# Side-chain changes in a minibinder against a NYN domain protein

The target, from a NYN domain-containing protein of Nitriliruptoria: MIQILVDADNVTAARLRAFLRAVPFDEVEMVVAGSPAAVAGATWPIGAVIHEVTGWQQADLALAAAYRPGTQPLVVVSGDGDFSMLAATHGGPVLVVSDRPSSRLRAAGTVVDPVVDGPDAVRHWFDAVLDSTME

The starting minibinder, 73 residues long: QNRRFSDDDLRDLLDFFARYASDENYRQMAAVVREVGSARTADSIMEALRRKGLKSVLVLFQIWLAHFRAANQ

Here is the predicted structure of the unmutated complex.
Amino acid sequence: MIQILVDADNVTAARLRAFLRAVPFDEVEMVVAGSPAAVAGATWPIGAVIHEVTGWQQADLALAAAYRPGTQPLVVVSGDGDFSMLAATHGGPVLVVSDRPSSRLRAAGTVVDPVVDGPDAVRHWFDAVLDSTME
Amino acid sequence: QNRRFSDDDLRDLLDFFARYASDENYRQMAAVVREVGSARTADSIMEALRRKGLKSVLVLFQIWLAHFRAANQ
């Protein structure tokens, strides 16, 4: 199962919706954290775990607590540099979904902006990692 | 598991911070490790970090803890 961690406060609603169009719902475990307003800006797949939180770095804390290390593919929907250590220490492929990734986060994984690069860039990454894990 | 960390476990924790954290966050984590002393459990460290308002350090500690628990299963 692909692990997806979403910081809904870090990425615009339009980018969240573009990203979600490319997600293979039946292949993912998704955790979402963010303000009620940010969470309301997108429709999440059934089974997504949603943490409505407020305050500085509360989304980061919720996502870090939910993180499960392993070799499974990981998607981080955030440009926040606090996730650079998570991306750098993860044992499997990492996708970073952001229009403004920190330099440390950019160095740690493949970066896609689902609006600028298009949802096909996201979908191709999912296809590639699913083909690898099925072997 | 909420068992007390060994000295080797705490060295691994501080090596993680030395590699991935700022110098300030490293010093803050080291001070908390010293403060909790023999009561060196995940819960005691997290409570001390929360009490001090060290949210960025707490995020890093939780990432390390996730790896620690996965390696010790």

The site is mostly helical. The target offers nonpolar surface at L61, A64, A65, M85, L86 and A88, alongside polar D60, D82, T89 and R104, while its loops add W56, Q57, Y67 and P69. The binder faces it with helix 4 and part of helix 1. Below, target residues are always labelled as such, and all others belong to the binder.

Both the structures and each change's effect on binding are computed, not measured.

## Trial 1: H67E

In helix 4, H67 lies against target Y67, P69 and T89 and hydrogen-bonds to the threonine. H67E brings a predicted loss, so the starting design stays. The variant cannot be placed reliably on the target, but a charged carboxylate is plausibly a poor substitute for a ring on this partly nonpolar surface.

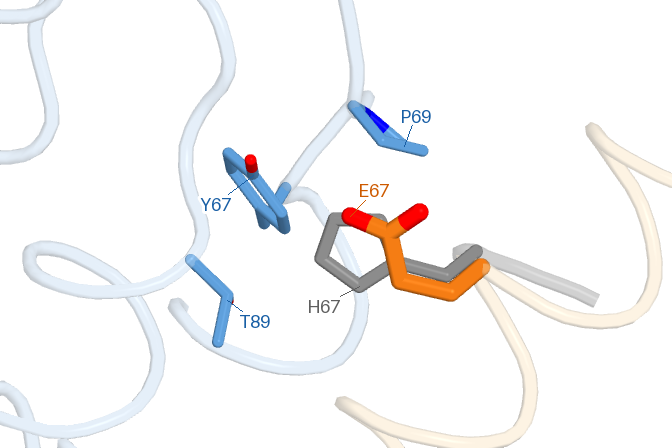
H67E beside target Y67, P69 and T89, with the old side chain gray, the new one orange and target residues blue. Throughout, dashed lines are the polar contacts of just the one model drawn; the text counts only contacts that most of the models share.

## Trial 2: Y20Q/V59L

Y20 in helix 1 touches target M85 and T89, and V59 in helix 4 touches target D60 and L61. Y20Q/V59L comes out level in the prediction and is not kept. Glutamine retains only target M85, while leucine adds target D82. The effects may cancel, or both may be small.

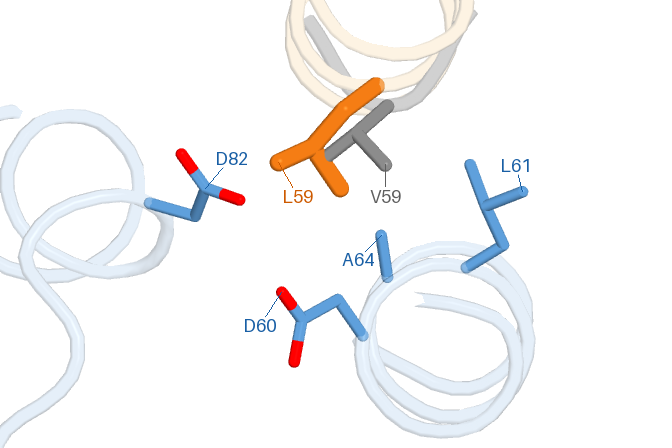
V59L with target D60, L61, A64 and D82.

## Trial 3: S22P/L58M

Loop residue S22 has no consistent partner, while L58 in helix 4 rests on target L61. S22P/L58M gives a predicted gain and becomes the best design so far. Proline grazes target R104, and methionine stays on target L61. A stiffer loop or a more adaptable side chain at 58 could be responsible, but the trial cannot separate them.

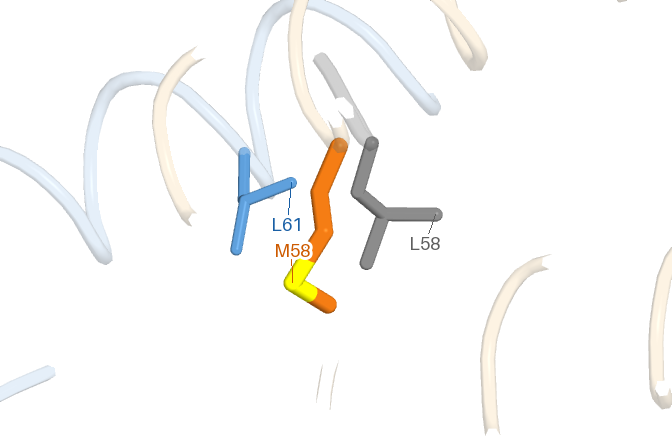
L58M with target L61.

## Trial 4: L60A/I63V

This pair shortens two helix 4 side chains: L60, which meets target M85, and I63, which meets target L86. The predicted gain is large, and both changes carry forward. The smaller residues keep their partners, and F16 in helix 1 now reaches target M85. Less bulk may let the binder settle more snugly, though neither change can be credited alone.

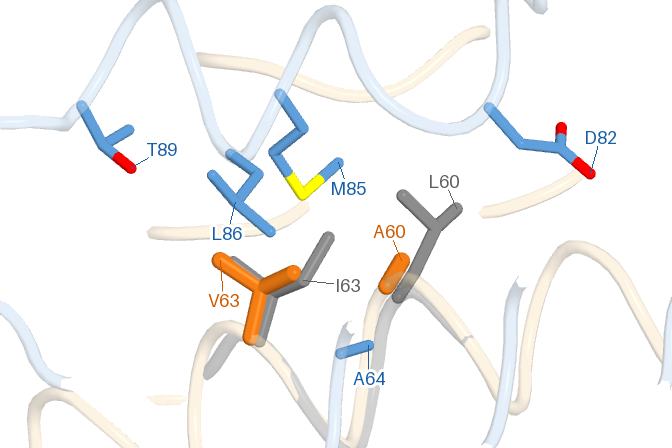
L60A and I63V with target A64, D82, M85, L86 and T89.

## Trial 5: M58Y

M58Y puts an aromatic ring where methionine touches target L61. It comes out behind in the prediction, so M58 stays. Tyrosine touches the same leucine, leaving the loss unexplained by contacts. Its rigid ring may fit less comfortably than a flexible chain.

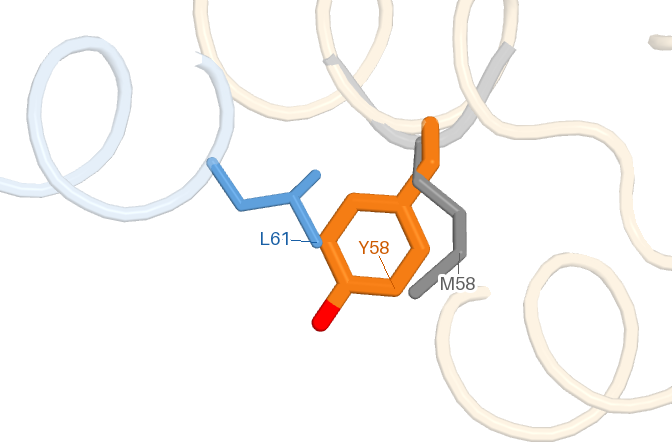
M58Y with target L61.

## Trial 6: Y20H/P22S/A66N

Y20 lies on target M85 and T89, P22 makes no lasting contact, and A66 in helix 4 touches target Y67 and P69. Together the three changes come out ahead in the prediction and are kept.

H20 holds tyrosine's partners and adds a backbone hydrogen bond with target R104, which the restored S22 brushes. N66 stays against target P69 and hydrogen-bonds to the backbone of target A64 and Y67. An amide suits exposed backbone because it can both donate and accept hydrogen bonds, although this trial alone cannot apportion the gain.

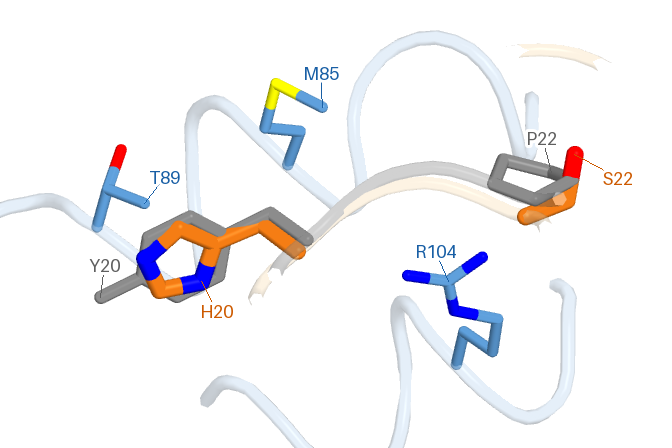
Y20H and P22S with target M85, T89 and R104.

## Trial 7: M58V/V59L

In the best design so far, M58 touches target L61 and V59 touches target D60. M58V/V59L yields a predicted loss and is dropped. V58 still meets target L61, and L59 spreads across target D60, L61 and D82. Valine may be too short at 58, or leucine too bulky at 59. Touching more residues need not mean fitting better.

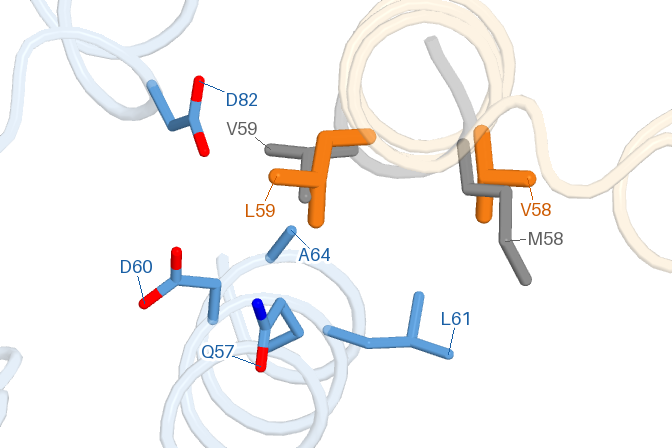
M58V and V59L with target Q57, D60, L61, A64 and D82.

## Trial 8: N66A

N66 bonds to the backbone of target A64 and Y67 and touches target P69. Returning it to alanine produces a predicted loss, so asparagine remains. A66 touches target Y67 and P69 without the hydrogen bonds, and new contacts from V59 to target L61 and D82 do not compensate. This single change shows that N66 contributes, probably through those bonds.

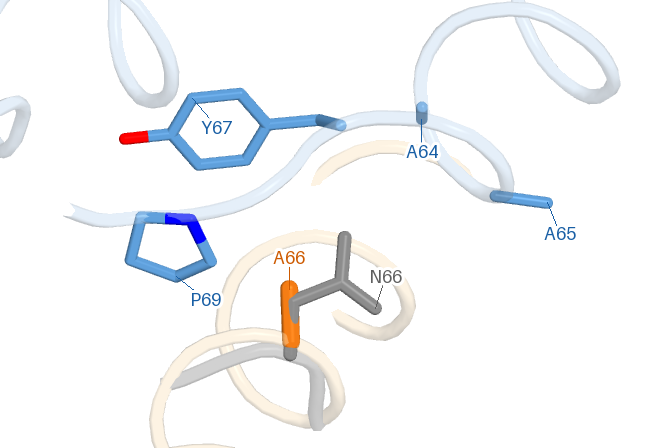
N66A with target A64, A65, Y67 and P69.

## Trial 9: A21L/Q62D/H67M

Loop residue A21 grazes target M85 and R104. In helix 4, Q62 covers target A64 and A65, while H67 touches target P69 and bonds to target T89. The triple change falls far behind in the prediction and is discarded. No dependable bound structure emerges, so explanations are tentative: methionine cannot reproduce histidine's hydrogen bond, aspartate brings charge near two alanines, and leucine may crowd the loop.

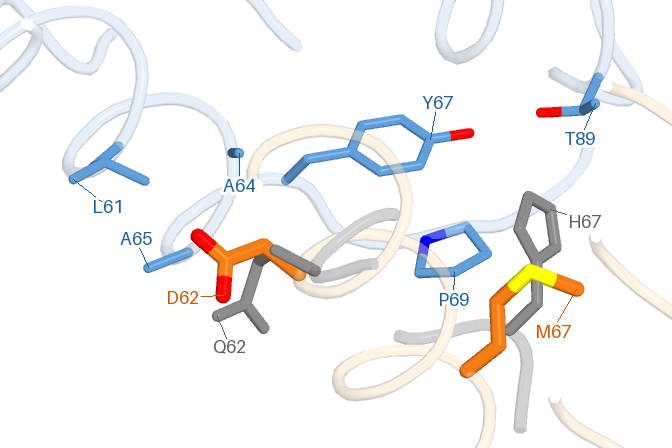
Q62D and H67M with target L61, A64, A65, Y67, P69 and T89.

## Trial 10: Q62I

Q62I makes the side chain over target A64 and A65 nonpolar. The result is a predicted loss, and Q62 stays. Isoleucine touches both alanines too, so the contacts offer no explanation. Branching close to the backbone may suit this spot less than glutamine's slender chain.

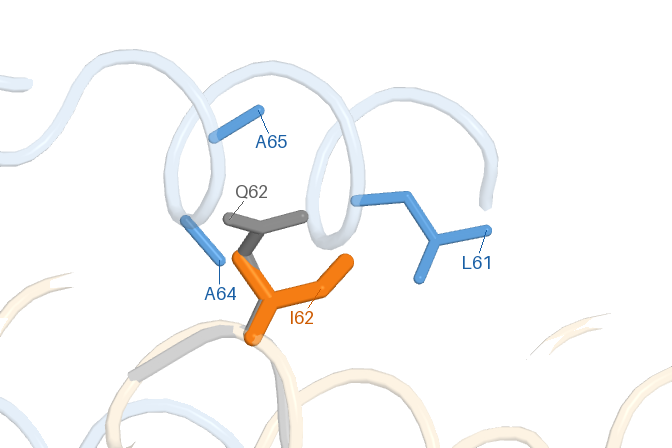
Q62I with target L61, A64 and A65.

## Trial 11: F16Y/S56K

F16 rests on target M85 and T89, and S56 in helix 4 only just reaches target D82. F16Y/S56K comes out behind in the prediction and is set aside. Yet tyrosine adds a hydrogen bond to target T89, lysine forms a salt bridge with target D82, A21 settles on target M85, and V63 reaches target Y67. The new polar pairings may not repay the cost of shedding water, and either change could be at fault.

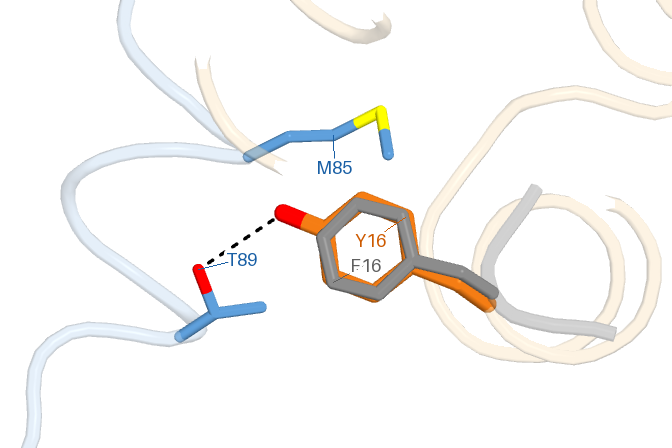
F16Y with target M85 and T89.

## Trial 12: A21I/H67Q

A21 lightly contacts target M85 and R104, while H67 sits against target P69 and bonds to target T89. A large predicted loss follows A21I/H67Q, and neither change is kept. The binder's placement is again uncertain, as with every replacement of H67. Glutamine can hydrogen-bond, so histidine's ring shape may matter too, although added bulk at 21 could share the blame.

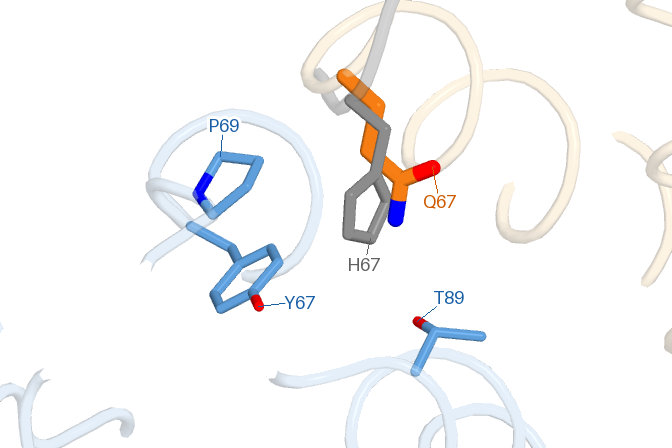
H67Q with target Y67, P69 and T89.

## Trial 13: F16M

F16M exchanges the ring on target M85 and T89 for a flexible nonpolar chain. With a predicted gain, it becomes the best design so far. Methionine keeps both partners, while F17 gains target M85, H20 gains target A88 and V59 gains target L61. The slimmer side chain probably lets its neighbours approach the target.

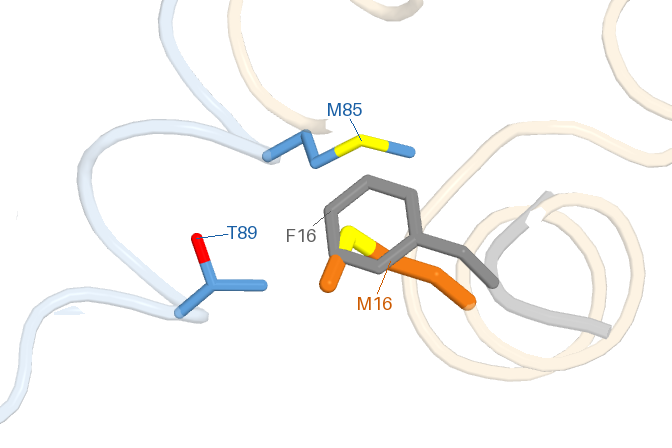
F16M with target M85 and T89.

## Trial 14: A60P

A60 touches target M85 from within helix 4. A60P comes out behind in the prediction, so alanine stays. Proline keeps the contact, but it lacks the backbone amide hydrogen used in helical bonding and may distort the helix.

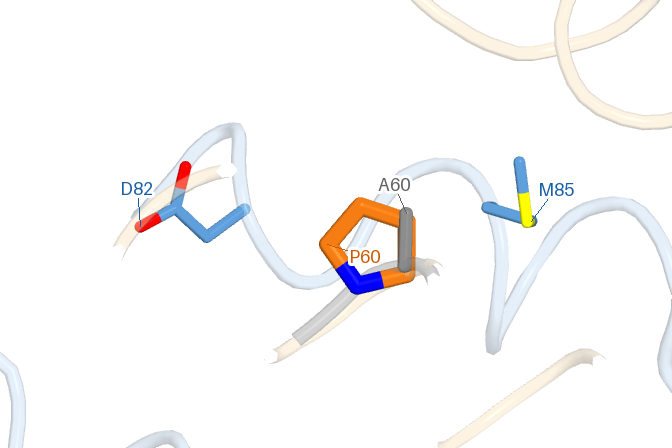
A60P with target D82 and M85.

## Trial 15: S56M/V59L

S56 now hydrogen-bonds to target D82, and V59 touches target D60, L61 and D82. S56M/V59L brings a large predicted loss and is dropped. Methionine loses the bond and merely skims target D82, leucine adds target A64, and F17 leaves target M85. The missing hydrogen bond is a likely cause, but crowding by leucine may contribute, since no variant carrying V59L has come out ahead.

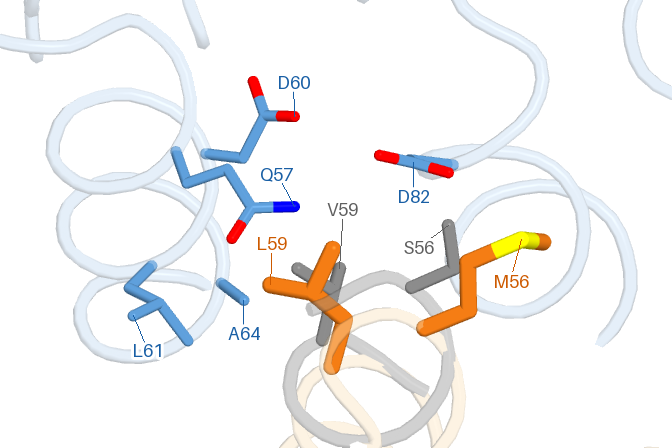
S56M and V59L with target Q57, D60, L61, A64 and D82.

## Trial 16: F17V

F17V shrinks a helix 1 residue that leans on target M85. The prediction is essentially unchanged, and F17 is retained. Valine hardly reaches that methionine, while A21 gains a backbone hydrogen bond with target R104. Either the ring contributes little or the new bond offsets its removal.

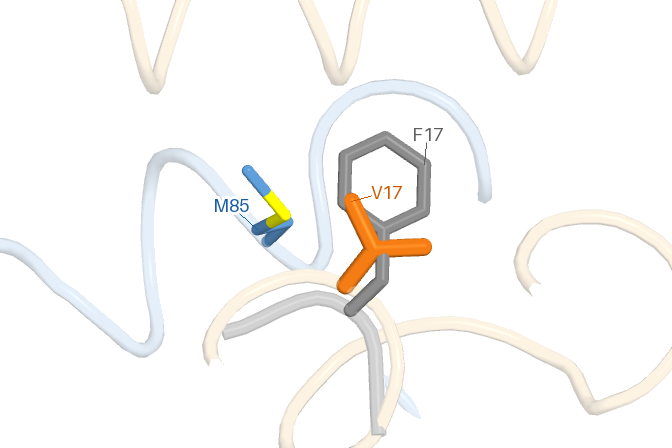
F17V with target M85.

## Trial 17: H20W

H20W enlarges the ring lying across target M85, A88 and T89. It comes out about even in the prediction, so H20 stays. Tryptophan keeps those partners and adds a backbone hydrogen bond with target R104. This position seems to have room for a larger ring without rewarding it.

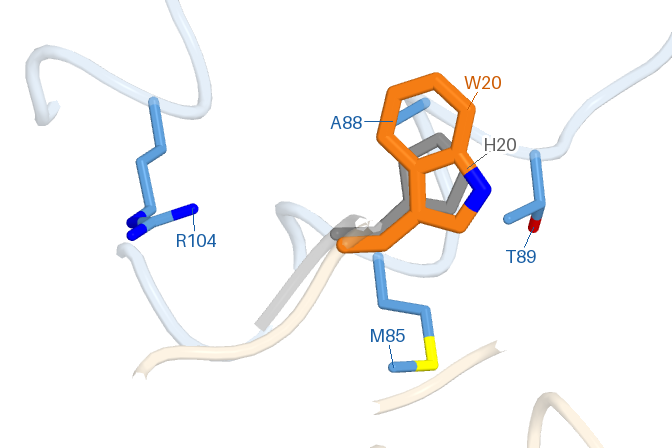
H20W with target M85, A88, T89 and R104.

## The best design and what the target favors

The best design overall is that of trial 13: QNRRFSDDDLRDLLDMFARHASDENYRQMAAVVREVGSARTADSIMEALRRKGLKSVMVAFQVWLNHFRAANQ

It carries F16M/Y20H/L58M/L60A/I63V/A66N and comes out far ahead of the start in the prediction, with a confidently modelled interface.

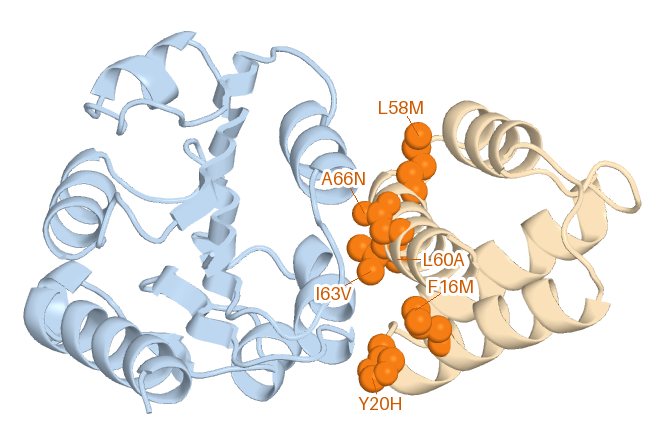
The whole final complex, with the target pale blue, the binder pale orange and side chains that differ from the start as orange spheres.

The predictions favor compact or flexible nonpolar side chains at the centre of the interface. A60 and V63, tested as a pair, cover target M85 and L86, with M16 joining them on target M85. M58 and V59 cover target L61, and unbranched Q62 lies over target A64 and A65.

Around this core they favor well-placed hydrogen bonds: N66 to the backbone of target A64 and Y67, H67 to target T89 and, less certainly, S56 to target D82. Positions 17 and 20 are more tolerant.

The predictions argue against replacing H67 or removing the amide at 66, and against tyrosine at 58, proline at 60 and isoleucine at 62. Larger residues at 21, 56 and 59 also look unpromising, though they were tried only alongside other changes. On this surface, fit appears to matter more than extra bulk or extra contacts.